Antibody variants against a Moritella methyltransferase

An arginine sits on a helix of the putative methylated DNA-protein cysteine methyltransferase from Moritella, with other basic side chains around it. That patch was the target for a series of antibody Fv variants. Every structure and binding effect described here was computed, and none was measured at the bench.

The target sequence was: MNNFDLQVFALVYQVPEGKVATYGDIAKLAGMPSHARQVGKVLSRLPADSKLPWYRIVNSQGKISLQGSRGDYQRQQLAAEGIPLSVHCTISLKTYRM

The starting antibody was: VH: QVQLQQSGPRLVRPSQTLSLTCAISGDSVSNTLYAWSWIRQSPSRGLEWLGRTFYDEEWENDYAVSVKSRITVNPDTSRNQFTLQLNSVTPEDTALYYCAREPLEVRQGEQYFDYWGQGTLVTVSS VL: QSALTQPASVSGSPGQSITISCTGTSSDVEDLDYVSWYQQHPDKAPKVLLYEVSKRPSGVSSRFSGSKSGNTASLTISGLQAEDQADYHCSSDDSNARTVFGGGTKLTVL

Backbone model:
């Protein structure tokens, strides 16, 4: 586990309940704006039931692109926090982006 | 259907700037789900990724260490294309150059180039 | 010299299975869980065969499969056919989110 991984974890932990951030947001906050893909790789290694709120991280269009059970879990957790999908199946980044 | 069409000169003199263009149809260079990359291929080094550009609230770039001091990749939203500039070329920059699209959707760790241009062989010689 | 090492060539007869390896040789090649494989016929651009070690994009034959053990990823081609004769490249990110390709493997179908 390297310093970038630890920064990602600390930054994701700070995303408030009821809010989301993009992978690019986390990368920029870590001082590495080109590393959005690496943020995703770091988070994908976490178990789905991790205490880290990885499910609050969404893509730059506000869509949940994960397939299968991880995607279902993410949608369920965001819904439990009061974050609805729009009629176009996206999360409003204008409203819910931290 | 996404298509990438390359253009640019095939012969460049040493110390000059190599410039190539990749025109995009079927997608937008500003599509936030994708990055736009340049990759070259030579017998001595095989495939070599050079750099990418992508839009995430602002334009970002990421460049290979080997060329970072000489390379620029620029988007052109009005023409829906992106360009490669490689300064101060030497004969070692002789290669077949490709543009390619790659996903930025990183939650599943996807890292592959799904659409490629046709390739442009650039020779650097006197 | 690439941080991903592939054999320069492999060969096989029609109907056999062959395996092409891709080994991380540098601490900078951090994550083979996301290795991709490309097929390249002469005078053509590479075409993705596998991503994320073993996932196939739509339209790629199930004869192409992938696996990983430690720092080595493997592409296996079963039921070898004449049209499989091509160059094969592996790819991964390094520790700084930059793309790295292996040196490539020429597959000859005998």
């Amino acid at each position: 586990m390297n310093n970038f991984d630890l920064q990602v974890f600390a930054l994701v932990y700070q995303v408030p309940e009821g809010k989301v951030a993009t992978y690019g947001d986390i990368a920029k906050l870590a001082g590495m704006p080109s590393h959005a893909r690496q943020v995703g790789k770091v988070l994908s290694r976490l178990p789905a039931d991790s205490k880290l709120p990885w499910y609050r991280i969404v893509n730059s269009q506000g869509k949940i692109s994960l397939q299968g059970s991880r995607g279902d879990y993410q949608r369920q957790q965001l819904a439990a926090e009061g974050i609805p999908l729009s009629v176009h199946c996206t999360i409003s980044l204008k409203t819910y982006r931290m | 259907q996404v298509q990438l069409q390359q253009s640019g000169p095939r012969l460049v003199r040493p110390s000059q700037t190599l410039s190539l263009t990749c025109a995009i149809s079927g997608d937008s260079v500003s599509n936030t789900l994708y990055a736009w990359s340049w990759i070259r291929q030579s017998p001595s080094r095989g495939l070599e990724w050079l750099g990418r550009t992508f839009y995430d609230e602002e334009w970002e770039n990421d460049y290979a260490v080997s060329v970072k001091s000489r390379i620029t990749v620029n988007p052109d939203t009005s023409r829906n294309q992106f360009t490669l500039q490689l300064n101060s070329v030497t004969p070692e920059d002789t290669a077949l150059y490709y543009c390619a699209r790659e996903p930025l959707e990183v939650r599943q760790g996807e890292q592959y180039f799904d659409y490629w241009g046709q390739g442009t062989l650039v020779t650097v010689s006197s | 010299q690439s941080a991903l090492t592939q054999p320069a060539s492999v060969s096989g007869s029609p109907g056999q299975s062959i395996t092409i390896s891709c080994t991380g040789t540098s601490s900078d090649v951090e994550d083979l869980d996301y290795v991709s494989w490309y097929q390249q016929h002469p005078d053509k651009a590479p075409k993705v065969l596998l991503y994320e070690v073993s996932k196939r994009p739509s339209g790629v034959s199930s004869r192409f499969s992938g696996s990983k053990s430690g720092n080595t990823a493997s592409l296996t081609i079963s039921g070898l056919q004449a049209e499989d004769q091509a160059d094969y490249h592996c790819s991964s990110d390094d520790s700084n989110a930059r793309t790295v390709f292996g040196g490539g493997t020429k597959l000859t179908v005998l």

Numbering runs sequentially along each chain and follows no antibody scheme. Antibody residues are labelled heavy or light, and unlabelled residues belong to the target. Each step was built on the best design so far, the template, and compared with it.

The first step changed light Asp93 to Gln, and predicted binding deteriorated sharply. In CDR-L3, the aspartate had formed salt bridges with Arg37 and Lys41 and a hydrogen bond to Gln38. The variant could not be placed reliably, but removing a negative charge beside two basic residues was a plausible cause.

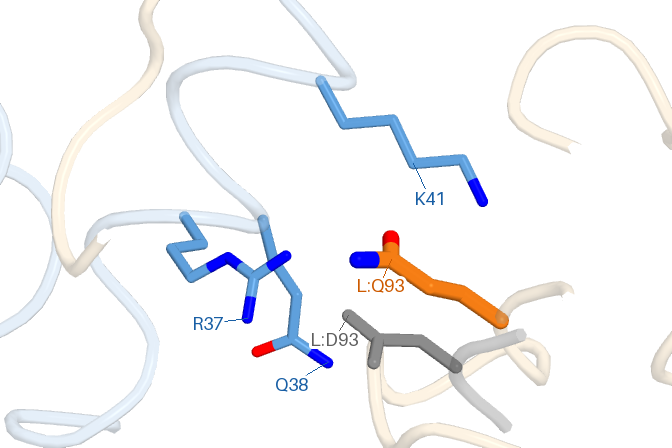
Light Asp93 to Gln beside Arg37, Gln38 and Lys41, with the old side chain gray, the new one orange and target residues blue. Each close-up shows one of several predicted models, with close polar atoms joined by dashes; the description keeps to bonds found in a majority of the models.

After heavy Glu105 to Asp and light Asp94 to Glu, the antibody was predicted to bind more loosely. The original heavy glutamate had rested against Asn59, while the light aspartate only grazed Gln38. Both replacements preserved charge, which suggested that length mattered, but no trustworthy structure emerged and neither could be blamed alone.

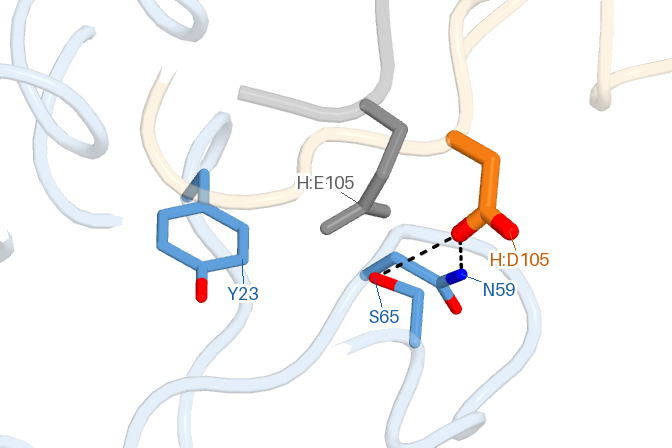
Heavy Glu105 to Asp, with the target's Tyr23, Asn59 and Ser65.

Heavy Glu60 to Tyr, in CDR-H2, was predicted to enhance affinity greatly. The glutamate had lain against Pro33, and the tyrosine kept that contact while also reaching Lys28. An aromatic ring probably made a better partner for the proline ring and the lysine's hydrocarbon stem. This variant became the template.

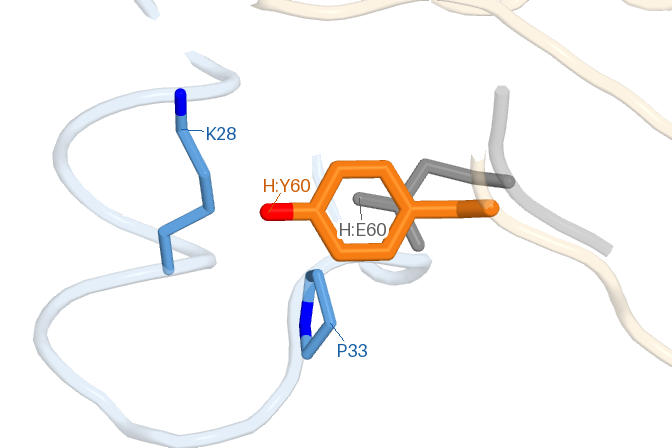
Heavy Glu60 to Tyr, with the target's Lys28 and Pro33.

With heavy Ala35 to Glu, in CDR-H1, the modelled grip loosened. The alanine had made no lasting contact, whereas the glutamate formed a salt bridge with Arg37. However, heavy Asp62 lost its hydrogen bond to Ser34, and heavy Glu105 traded Asn59 for Ala36. Since heavy Glu102 already paired with Arg37, another acid may have crowded negative charge there.

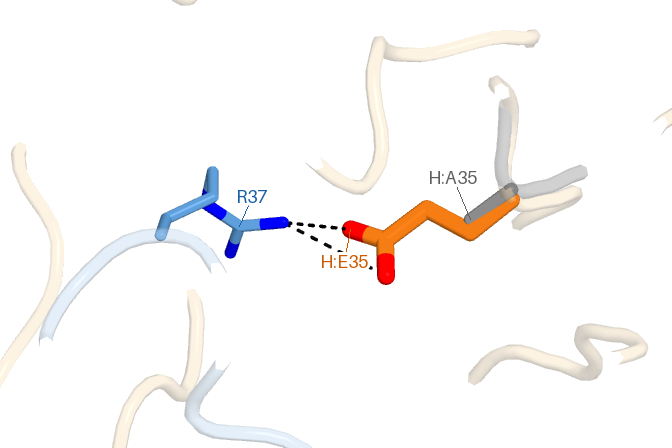
Heavy Ala35 to Glu, with the target's Arg37.

The heavy Glu102 to Arg variant showed poorer predicted binding. This replacement in CDR-H3 turned a salt bridge with Arg37 into a meeting of positive charges, and the backbones of heavy Pro103 and heavy Leu104 lost their hydrogen bonds to that arginine. Repulsion, with no new acid to offset it, was a likely explanation.

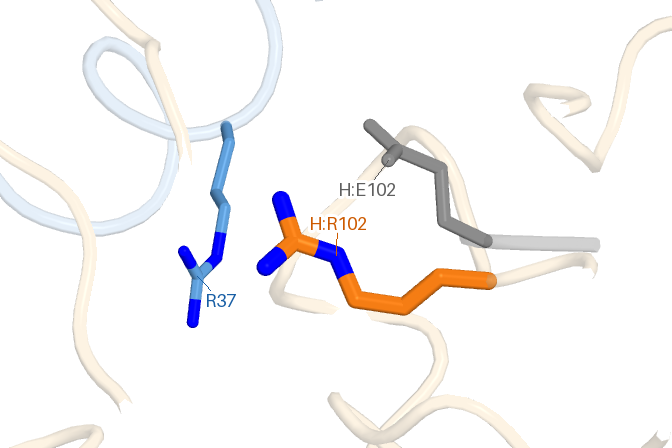
Heavy Glu102 to Arg, with the target's Arg37.

Checked in silico, heavy Gln108 to Ser looked like a wash. The glutamine had leaned on Leu66, while the shorter serine merely brushed Ser65 and Gln67, and heavy Gln111 slipped off Arg37. Those contacts apparently counted for little here, and the template stayed.

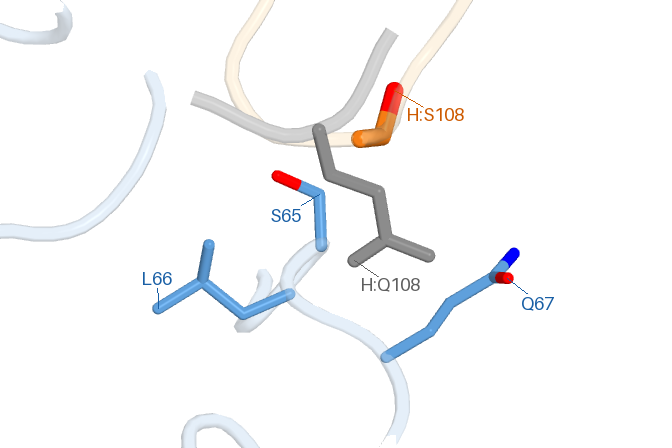
Heavy Gln108 to Ser, with the target's Ser65, Leu66 and Gln67.

The next step combined heavy Glu105 to Leu, heavy Arg107 to Met and light Tyr34 to Gln, and computed binding deteriorated. The leucine stayed against Tyr23 and Asn59 but lacked the glutamate's hydrogen bond to the Ser60 backbone. The methionine kept Tyr23 and exchanged Leu66 for Gly40, Ser44 and Trp54. The glutamine scarcely reached Lys41, where the tyrosine had rested. Any of these could have contributed to the decline.

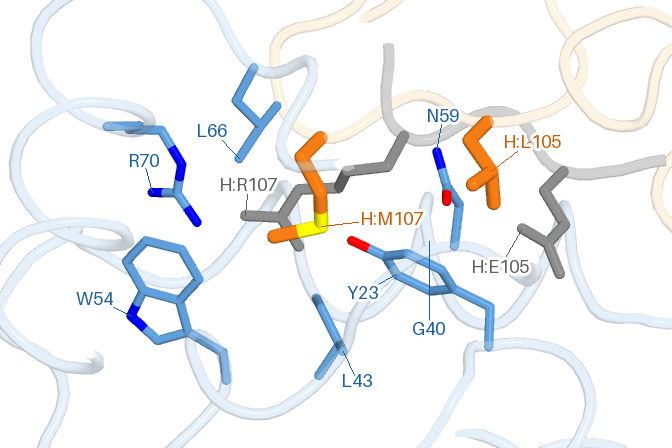
Heavy Arg107 to Met and heavy Glu105 to Leu, with target residues including Tyr23, Trp54, Asn59 and Leu66.

After heavy Ala35 to Glu, heavy Glu102 to Arg and heavy Leu104 to Arg together, the antibody was predicted to bind tighter. Heavy Glu35 formed a salt bridge with Arg37, heavy Arg102 lay against that arginine despite their shared charge, and heavy Arg104 preserved the backbone-to-backbone hydrogen bond with it.

Recall that the first two replacements had each been unfavorable alone. Together they may have relocated the acidic partner of Arg37, where separately they had duplicated or removed it. The third was never tested alone, so the credit belonged to the set, which entered the template.

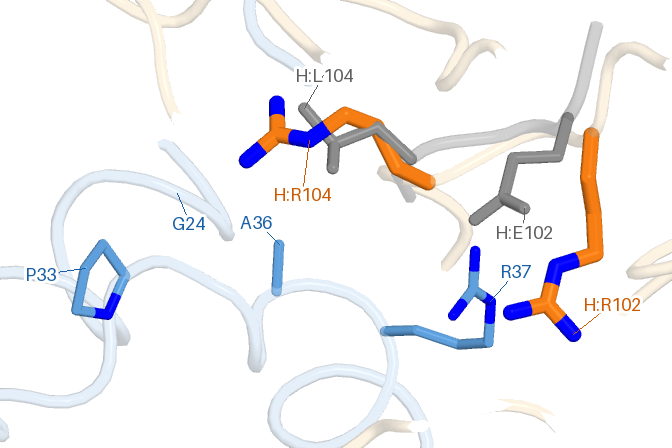
Heavy Leu104 to Arg and heavy Glu102 to Arg, with the target's Gly24, Pro33, Ala36 and Arg37.

Heavy Thr32 to Leu with heavy Arg107 to Thr was predicted to reduce affinity. The leucine touched Ser60 but gave up the hydrogen bond to it. In this template, heavy Arg107 had stretched across Tyr23, Gly40, Leu43, Ser44, Trp54 and Leu66 and bonded to the Leu43 backbone, whereas the threonine replacing it met only Ser65. The step could not separate the two losses.

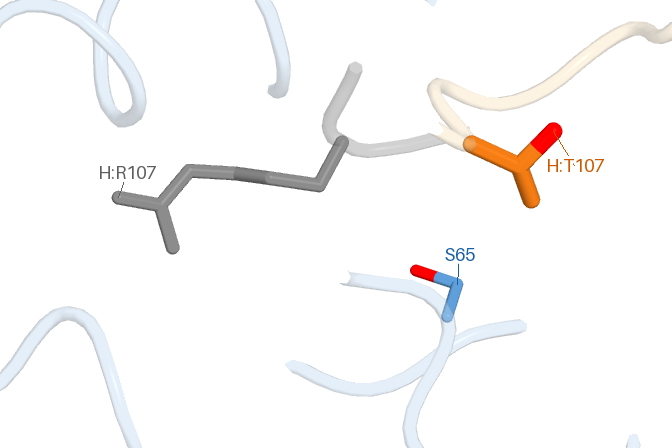
Heavy Arg107 to Thr near the target's Ser65, with the old antibody laid onto the new pose.

With heavy Thr32 to Tyr, heavy Glu35 to Tyr and heavy Gln108 to His, the modelled grip loosened drastically. Heavy Tyr32 bonded to the backbone of Ser60, and the histidine lost the glutamine's faint contact with Leu66. Heavy Tyr35 reached the Ser34 backbone, but the salt bridge to Arg37 was gone. That may have left the repulsion from heavy Arg102 unbalanced, although no variant isolated this replacement.

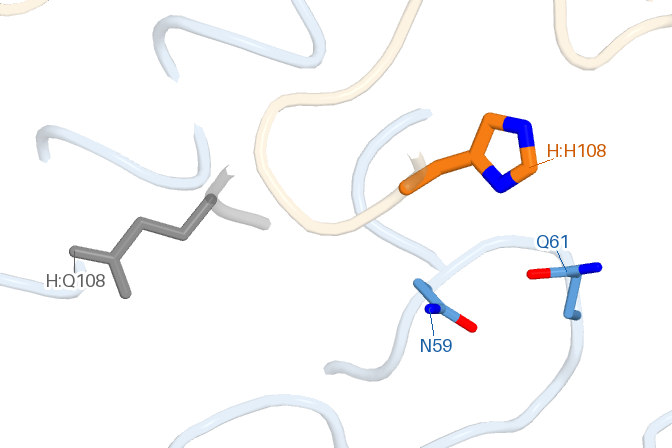
Heavy Gln108 to His, with the target's Asn59 and Gln61 and the old antibody laid onto the new pose.

The variant carrying heavy Thr32 to Ser, heavy Arg107 to Gly and light Glu30 to Arg showed essentially unchanged predicted binding. The serine bonded to Ser60 through its backbone, and light position 30 had no stable target contact before or after. The glycine surrendered the broad contacts of heavy Arg107 and made a backbone hydrogen bond to Ser65. That long side chain therefore seemed less essential than it looked. The template was kept.

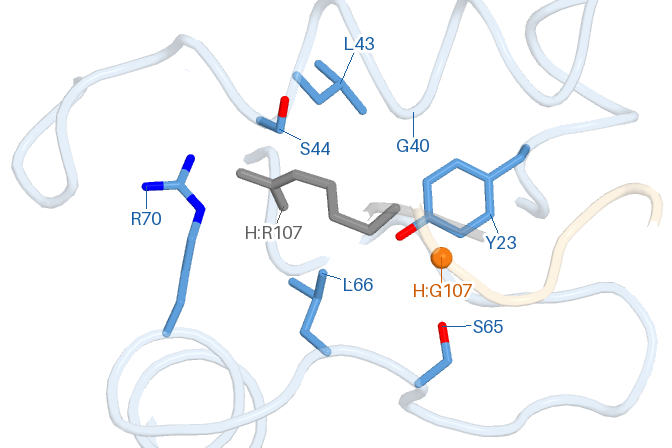
Heavy Arg107 to Gly, with target residues including Tyr23, Leu43, Ser65 and Leu66.

In silico, heavy Tyr60 to Val with heavy Arg104 to Val looked like a downgrade. Heavy Val60 still met Pro33 and added Ser34, but heavy Val104 only skimmed Ala36 and Arg37, without the backbone hydrogen bond. Next door, heavy Glu105 lost hydrogen bonds to Gly24 and Ser60. The missing ring, a shifted CDR-H3 or both could have been responsible.

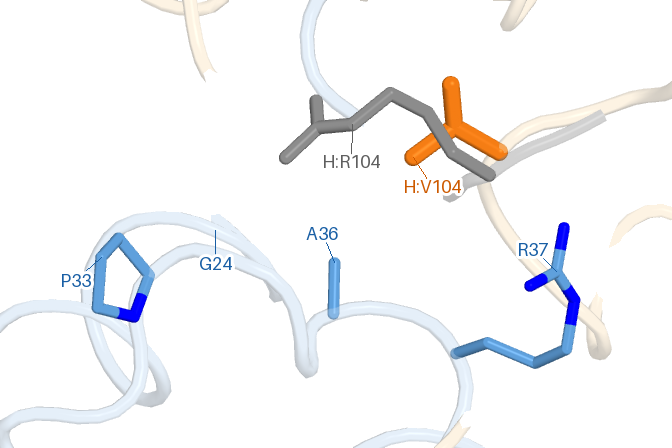
Heavy Arg104 to Val, with the target's Gly24, Pro33, Ala36 and Arg37.

Another step paired heavy Gln111 to Asp with light Tyr34 to Leu, and predicted binding improved. Where the glutamine had simply touched Arg37, the aspartate formed a salt bridge. The leucine, in CDR-L1, stayed against Lys41 while giving up the tyrosine's hydrogen bond to Ser44, and heavy Gln108 gained one to the Gln67 backbone. The new charge pair was a plausible cause, though it was not tested separately. Both replacements joined the template.

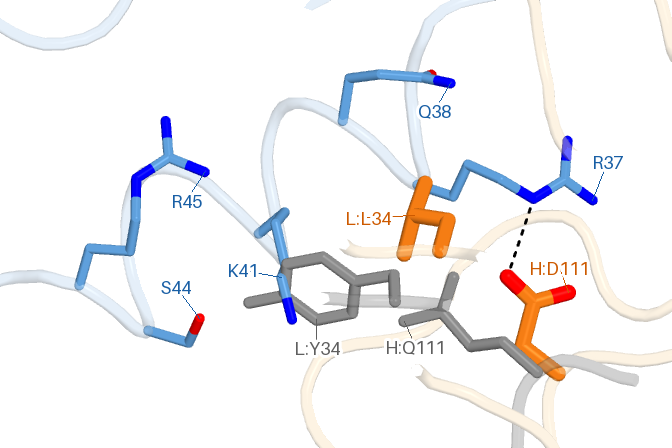
Light Tyr34 to Leu and heavy Gln111 to Asp, with target residues including Arg37, Lys41 and Ser44.

After heavy Gln108 to Val, light Leu34 to Ile and light Ser95 to Gly, the antibody was expected to bind more loosely. The isoleucine maintained contact with Lys41, but the valine lost the bond to Gln67 and only grazed Ser65 and Leu66. The glycine lost the serine's backbone hydrogen bond to His35. The missing polar contacts perhaps outweighed the conservative swap beside the lysine.

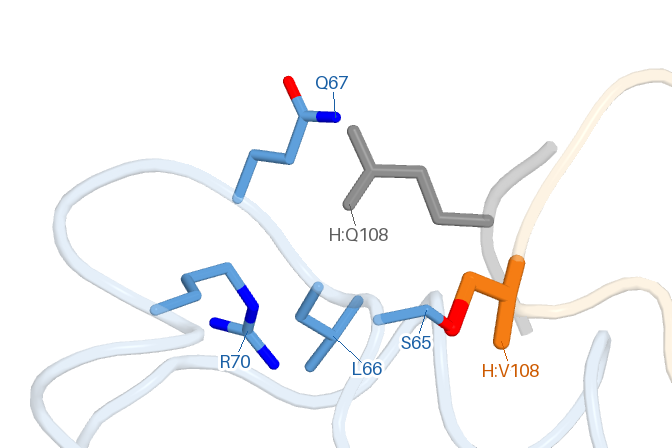
Heavy Gln108 to Val, with the target's Ser65, Leu66, Gln67 and Arg70.

Light Leu34 to Val was predicted to be about neutral for affinity. The valine still rested against Lys41, although light Asp93 lost its hydrogen bond to Gln38. A smaller nonpolar side chain apparently sufficed, and the template kept its leucine.

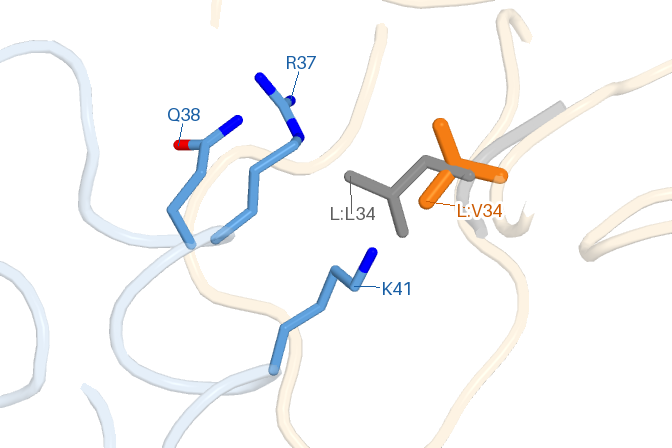
Light Leu34 to Val, with the target's Arg37, Gln38 and Lys41.

The best design overall thus carried heavy Glu35, Tyr60, Arg102, Arg104 and Asp111, together with light Leu34. Its predicted binding was far better than that of the starting antibody, and its interface was modelled with confidence.

Its sequence was: VH: QVQLQQSGPRLVRPSQTLSLTCAISGDSVSNTLYEWSWIRQSPSRGLEWLGRTFYDEEWYNDYAVSVKSRITVNPDTSRNQFTLQLNSVTPEDTALYYCARRPREVRQGEDYFDYWGQGTLVTVSS VL: QSALTQPASVSGSPGQSITISCTGTSSDVEDLDLVSWYQQHPDKAPKVLLYEVSKRPSGVSSRFSGSKSGNTASLTISGLQAEDQADYHCSSDDSNARTVFGGGTKLTVL

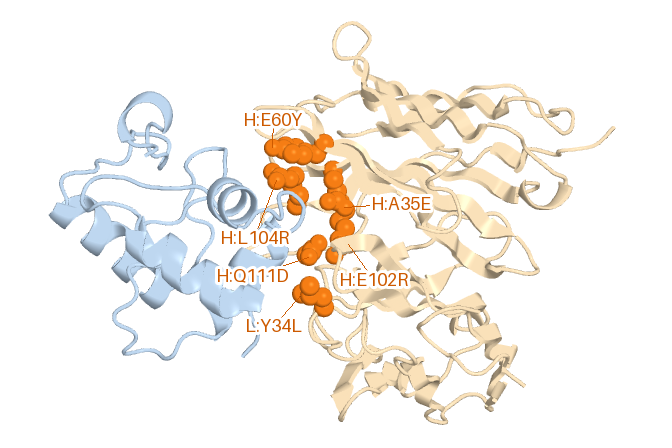
The whole final complex, with the target pale blue, the antibody pale orange and side chains that differ from the start as orange spheres.

So what did this target want from a binder? Above all, the predictions favored well-placed acids around Arg37: heavy Glu35 and heavy Asp111, in the company of heavy Arg102 and heavy Arg104, with CDR-H3 backbone hydrogen bonds intact. They also favored an aspartate at light 93, an aromatic ring at heavy 60 against Lys28 and Pro33, and a nonpolar side chain such as leucine or valine at light 34 against Lys41. Less directly, they supported a glutamate at heavy 105 and a small polar residue at heavy 32, both bonding to Ser60.

They disfavored neutralizing light Asp93, changing the charge at heavy 35 or heavy 102 in isolation, and combinations that shed backbone hydrogen bonds. Around Arg37, a new salt bridge was no guarantee of better predicted binding, and the charges were best judged as a group.